# Mutating a minibinder against a Thioalkalivibrio acyl carrier protein

A methionine near the start of a helix marks the modelled binding site on the target, an acyl carrier protein from an unclassified Thioalkalivibrio. A largely nonpolar strip runs from it along the helix, bordered by acidic residues and a histidine.

Target sequence: MSLQQDVLDMLEAELELGGRTRGFDADTRLMGDVPELDSMAVAYVVAAMEDRFDIRIEHDEVCAELFATVGSLVAFVEAKQAENR

Starting minibinder, 93 residues: MSELEERLEELKEAIDILASDGDEGDKGLVKLLQEFAEELEEMFEVIEEEEDPELKKYLEKKLKKRIKQLQRLIKRVRRRRRKRRRKRRRKRR

This is the structural model for those sequences.
């Protein structure tokens, strides 16, 4: 319950989903399926990811694949944290 | 509407200052802030042209919320820059 739950908690808070993340899992699609995640919301989520997980996200890393699913976000955070060691 | 327009202009100026300072630690996020502000300007223009008073009121409420969100992001970036500047000074020792 670990990193995935932390990511879900972040999405809940930043997108104001009202508890909807309880039904999310790694396969839950985000871009296109969660209407709250629009182009403006990407800025909130990126800032929150950097703050919550102490990672650095470059602008060219902000792409549709990053926001494809909950699992893609979790994998990205894991990779960035591994770089920090 | 004039309050919202004034507030948005203040935030755009704050973002311009952040962009001109050249801090590499948040360059990507500052670019996202610029895009956010551009979208709010477009939303403002749409609201001005809307003739349905109920829809206009709804959109103004949405714009007000988005402006507050942008302001919070700007404050977040400023706090992170202060933290990074302290870290860089330690490295120079």
């Amino acid at each position: 319950m670990s990193l995935q739950q932390d990511v879900l908690d972040m999405l809940e808070a930043e997108l104001e989903l009202g508890g909807r993340t309880r039904g999310f899992d790694a396969d839950t699609r985000l871009m296109g399926d969660v209407p709250e995640l629009d182009s403006m919301a990407v800025a909130y989520v990126v800032a929150a990811m950097e703050d919550r997980f102490d990672i650095r996200i470059e602008h060219d890393e902000v792409c549709a694949e990053l926001f494809a699913t909950v699992g893609s976000l979790v994998a990205f955070v894991e990779a960035k944290q591994a770089e920090n060691r | 509407m004039s309050e919202l327009e004034e507030r948005l202009e203040e935030l755009k100026e704050a973002i311009d200052i952040l962009a001109s300072d050249g801090d590499e630690g948040d360059k990507g996020l500052v670019k996202l802030l610029q895009e956010f502000a551009e979208e709010l300007e477009e939303m403002f223009e749409v609201i001005e042209e809307e003739e349905d008073p109920e829809l206009k009121k709804y959109l103004e409420k949405k714009l007000k919320k988005r402006i507050k969100q942008l302001q919070r992001l700007i404050k977040r970036v400023r706090r992170r820059r202060r933290k990074r500047r302290r870290k860089r000074r330690r490295k120079r020792r």

Nothing here is measured in a laboratory; structures and outcomes alike are computer predictions. The binder meets the site with its helices 2 and 3. Each mutant is made from, and compared with, the current lead, initially the starting design.

## Binder helix 2 and target H59

L32I is predicted to weaken binding. Binder L32 rests against target A43, V46 and H59, whereas the mutant cannot be placed on the target with confidence. Isoleucine is just as nonpolar but branches nearer the backbone, which suggests that shape matters here.

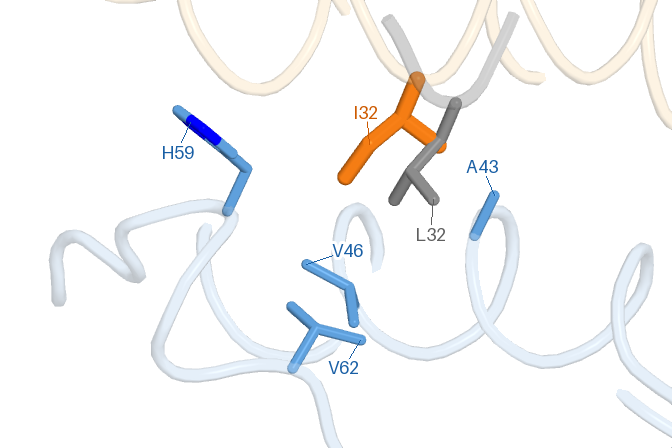
L32I beside target A43, V46, H59 and V62, with the old side chain in gray, the new one in orange and target residues in blue. Each close-up shows one of several predicted models, with close polar atoms joined by dashes; the text counts only contacts that most of the models share.

With E35M, predicted affinity is lower. Binder E35 only grazes target H59, and the mutant has no reliable bound model, so the contacts do not explain the loss.

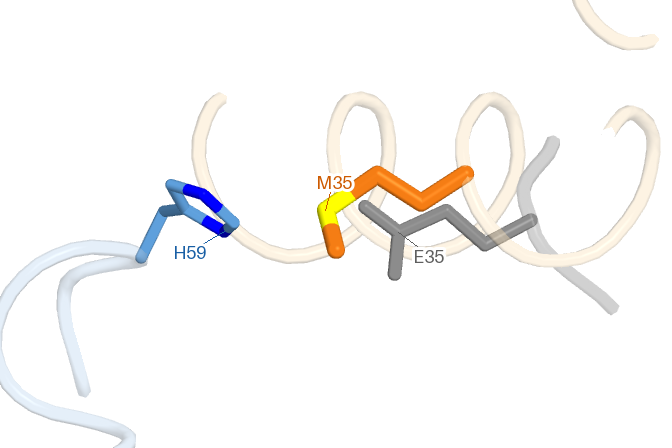
E35M next to target H59.

K31D also lowers predicted affinity. Binder K31 lies against target H59; where the aspartate would sit is uncertain. It may be too short to preserve that contact, and it brings negative charge toward an acidic protein.

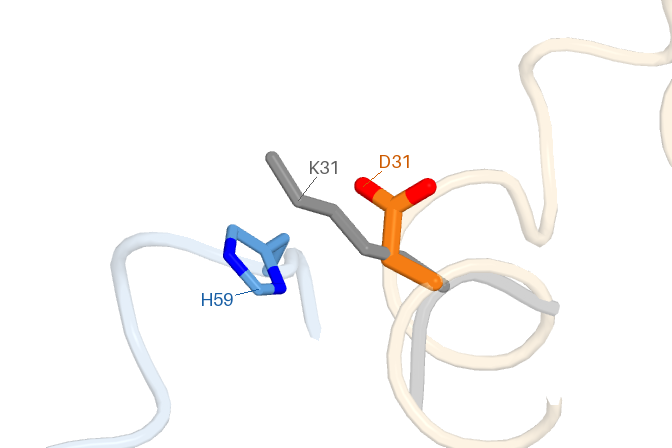
K31D with target H59.

The double mutant K31N/E35Q is predicted to bind more weakly. Both of these neighbours of target H59 become neutral amides, and no dependable complex emerges. Either mutation could be responsible.

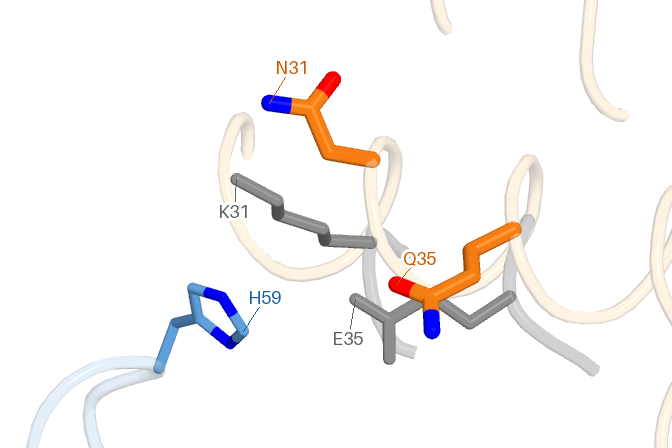
K31N/E35Q around target H59.

## The target helix and its acidic borders

For L29P/R66M, predicted affinity is far lower. Binder L29 covers target A47, while R66, on helix 3, forms a salt bridge with target D38 and leans on M40. The mutant's placement is unresolved. Proline probably distorts helix 2 and methionine cannot form the salt bridge, but their effects are not separated.

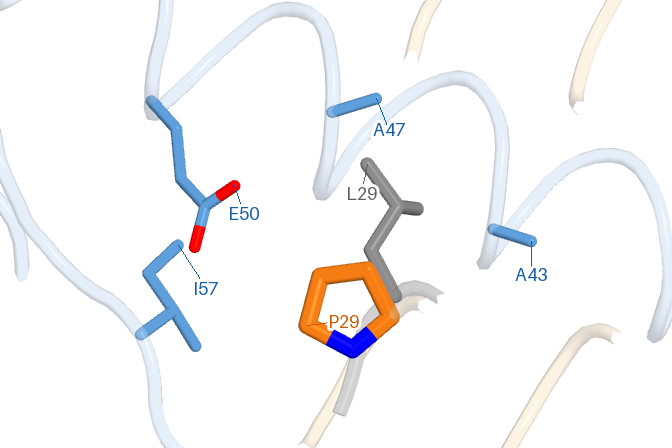
L29P among target A43, A47, E50 and I57.

K65H/R76E is predicted to weaken binding greatly. Binder K65 has no lasting contact with the target, whereas R76 pairs with target E14 and D51 and touches A47. No trustworthy arrangement is found for the mutant. Repulsion between the new glutamate and those acids is a plausible cause, although K65H may contribute.

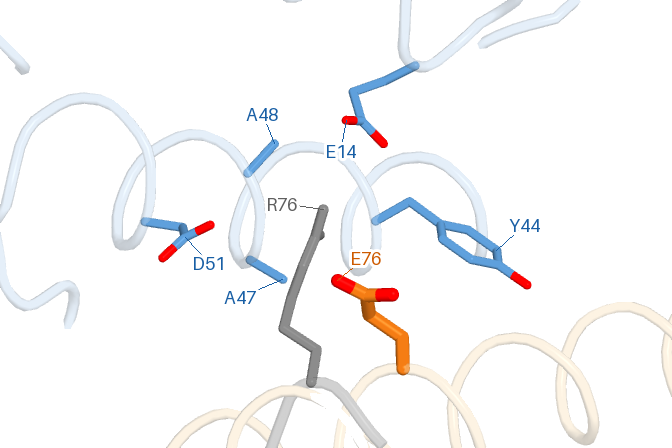
R76E with target E14, Y44, A47, A48 and D51.

Predicted affinity is much lower with E39P. Binder E39 hydrogen-bonds to target S39 and lies against M40, and the mutant lacks a credible bound position. Proline cannot make that side-chain bond and is likely to disrupt helix 2 as well.

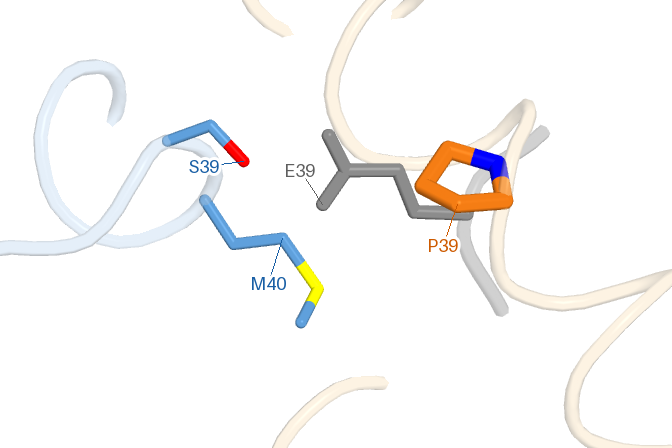
E39P, overlaid on the earlier design's pose, beside target S39 and M40.

R66Q lowers predicted affinity. Neutral, shorter glutamine cannot reproduce the arginine's salt bridge to target D38 and may cover M40 less well. The mutant's geometry is uncertain, but this single mutation suggests that a long, positive side chain suits the position.

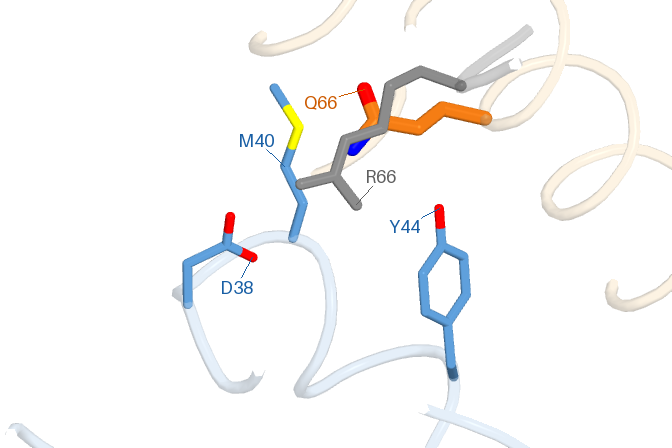
R66Q near target D38, M40 and Y44.

## Around target A47, E50 and D51

R80M is predicted to strengthen binding greatly, and this mutant becomes the current lead. Binder R80, on helix 3, forms salt bridges with target E50 and D51; methionine simply packs against both. Nearby, binder R84 gains a salt bridge to target E50, and binder R76 shifts from target A47 to A48, approaching the like-charged target R52. The gain may reflect better packing while R84 takes over part of the charge pairing.

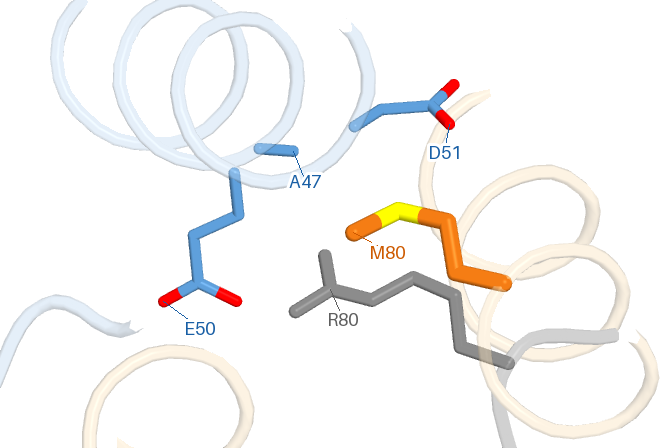
R80M beside target A47, E50 and D51.

With L29R/M80W, predicted affinity is far lower. In the current lead, binder L29 touches target A47 and binder M80 touches target E50 and D51; the mutant cannot be confidently positioned. A charge on the nonpolar strip, an oversized ring at its edge, or both could be at fault.

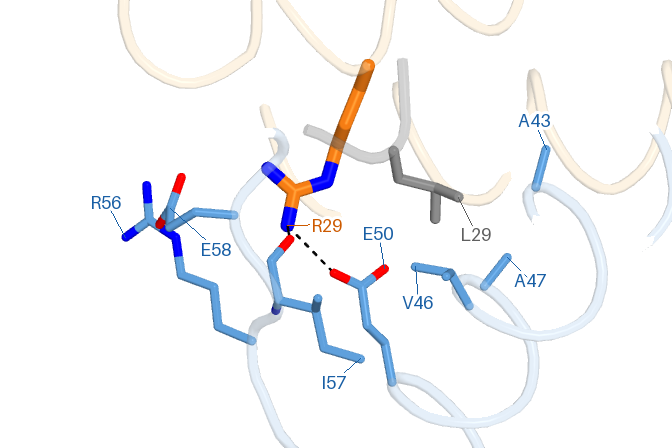
L29R with target A43, V46, A47, E50, R56, I57 and E58.

## The nonpolar strip, M40 and Y44

L32G/L73Y sharply lowers predicted affinity. Binder L32 nestles among target A43, V46, H59 and V62, and binder L73 meets target A43 and Y44. The new contacts cannot be reliably modelled. Glycine removes a central side chain and favors helices poorly, while tyrosine may crowd the neighbouring surface.

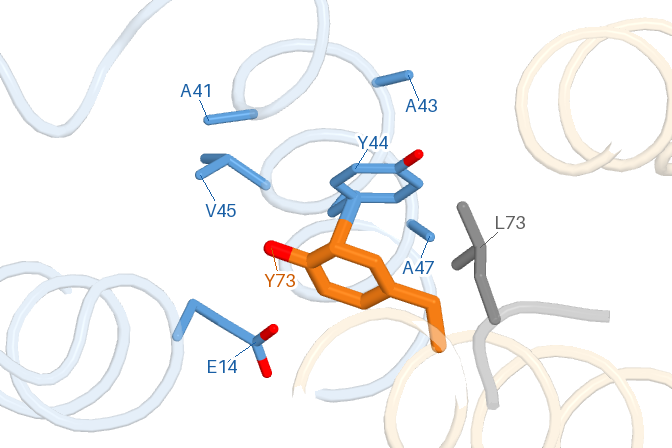
L73Y among target E14, A41, A43, Y44, V45 and A47.

Predicted affinity is higher for F36V/E39D, and both mutations join R80M in the current lead. Binder F36 contacts target M40 and Y44, while valine keeps only M40. Aspartate at binder position 39 retains the hydrogen bond to target S39 but gives up M40. Binder Q69 and L70 now reach target M40, and binder L29 reaches target V46, although binder R76 loses its packing and salt bridge with target D51. Smaller side chains may let the helices settle more closely, but neither mutation is tested alone.

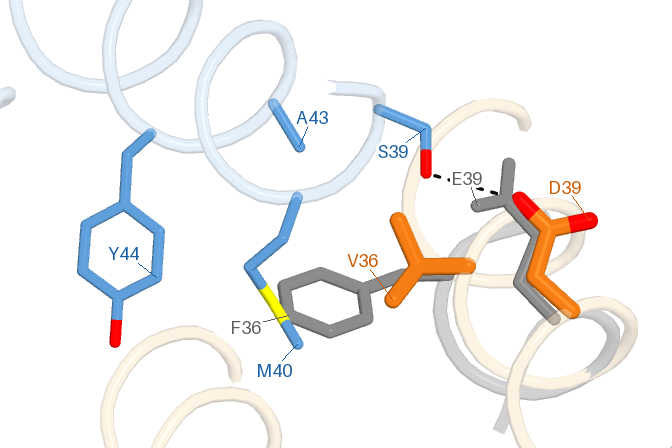
F36V/E39D with target S39, M40, A43 and Y44.

R72Q leaves predicted affinity essentially unchanged and is not kept. Arginine and glutamine at this helix 3 position both merely brush target Y44, consistent with a peripheral role.

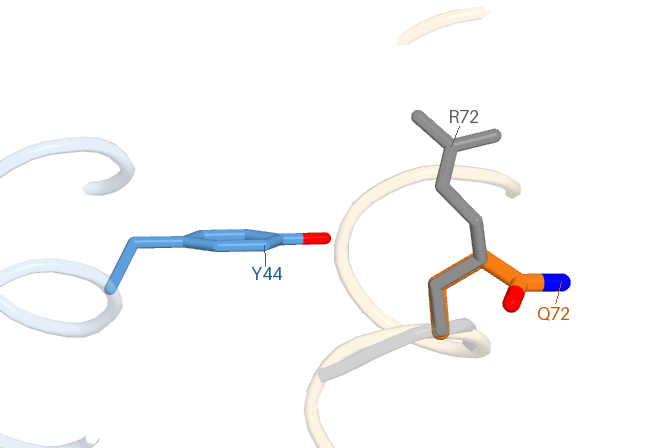
R72Q next to target Y44.

## The polar rim at target H59, E50 and D51

D26N/K31T is predicted to weaken binding. Binder D26, in a loop, has a faint contact with target E50 that asparagine does not sustain, while threonine at binder position 31 still touches target H59. These small changes do not clearly explain the result. Every mutant that replaces K31 fares worse, hinting at a preference for lysine, though only K31D isolates the position.

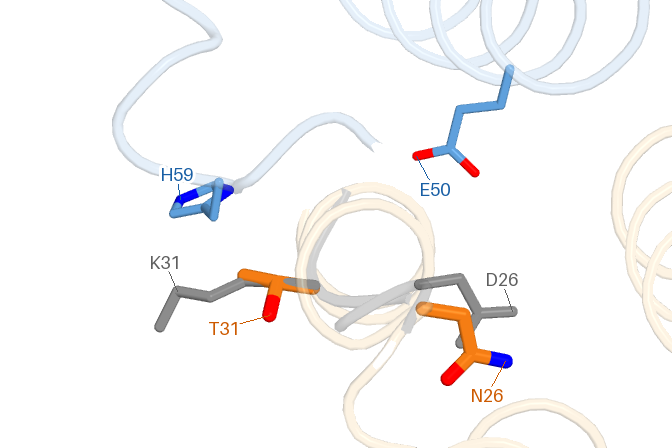
D26N/K31T with target E50 and H59.

For E35Q/K83R, predicted affinity is lower. In the current lead, binder E35 hydrogen-bonds to target H59, which glutamine only skims. Arginine at binder position 83 preserves the lysine's salt bridge to target D51. Elsewhere, binder R76 regains target A47 and binder L70 loses target M40. The missing hydrogen bond is a reasonable suspect, and the earlier E35 replacements also fare worse, but K83R cannot be excluded.

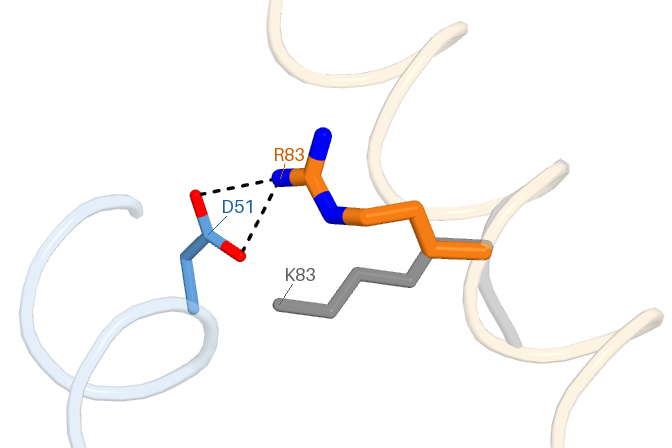
K83R beside target D51.

## Binder helix 2 against target A47 and S39

L29Y is predicted to weaken binding severely. Binder L29 now packs against target V46 and A47, and the tyrosine mutant has no convincing bound arrangement. The space probably suits a medium-sized aliphatic side chain, which would also fit the large losses in the double mutants carrying proline or arginine here.

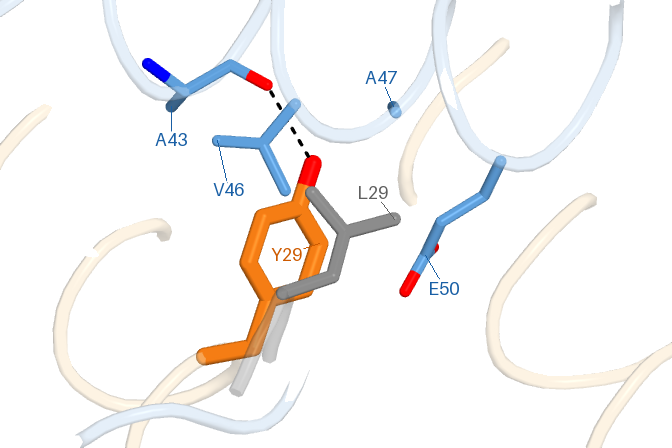
L29Y near target A43, V46, A47 and E50.

D39E/R93Q raises predicted affinity, and both mutations are kept. The restored glutamate hydrogen-bonds to target S39 just as aspartate does, and binder residue 93, at the chain's end, makes no persistent target contact in either form. The contacts offer no explanation for the gain, and neither mutation can be credited alone.

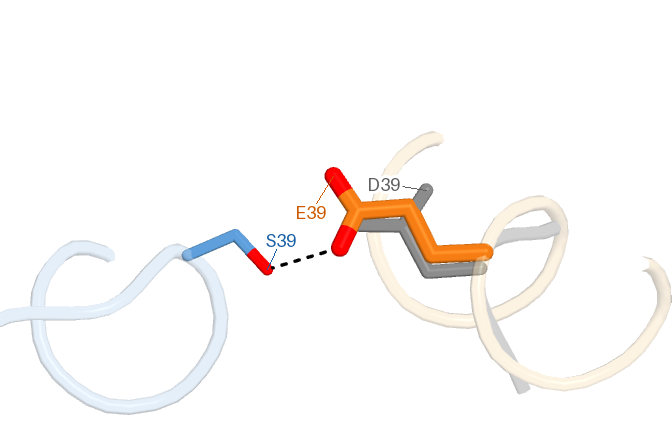
D39E beside target S39.

## The whole interface

The best design overall is this last mutant, which differs from the start by F36V/R80M/R93Q. Its predicted affinity is far higher than that of the starting design, and its interface is modelled with confidence.

Final sequence: MSELEERLEELKEAIDILASDGDEGDKGLVKLLQEVAEELEEMFEVIEEEEDPELKKYLEKKLKKRIKQLQRLIKRVRRMRRKRRRKRRRKRQ

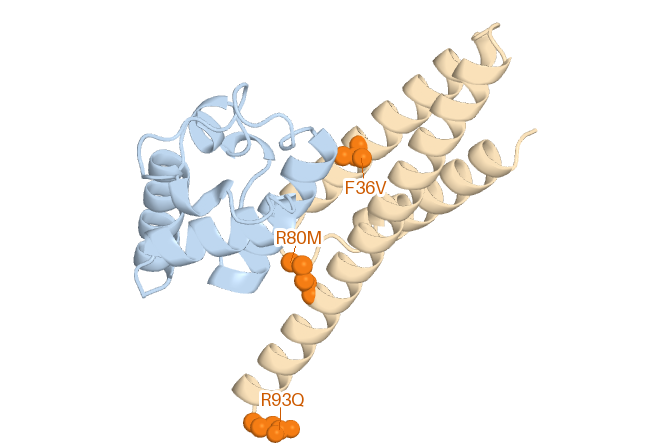
The final complex, with the target in pale blue, the binder in pale orange and the side chains that differ from the start as orange spheres.

The predictions favor a binder with an aliphatic centre. Leucines at binder positions 29, 32 and 73 cover the target's A43, Y44, V46, A47 and V62, while binder V36, Q69 and L70 gather around target M40. Valine at position 36 appears to suit this surface, although its contribution is never isolated.

Around that centre, the favored binder residues are mostly charged: K31 and E35 at target H59, an acidic residue at position 39 to hydrogen-bond with target S39, and R66, R76 and K83 opposite target D38, E14 and D51, respectively. Not every position facing an acid needs a positive charge, however. At binder position 80, methionine in place of arginine gives the only large predicted gain.

The predictions argue against proline in helix 2, a change of shape at L32, a bulky ring at L29, and loss of the charged side chains at K31, E35 and R66. With less certainty, because the mutations come in pairs, they also disfavor an acid at binder position 76, a charge at 29, and large aromatic residues at 73 or 80.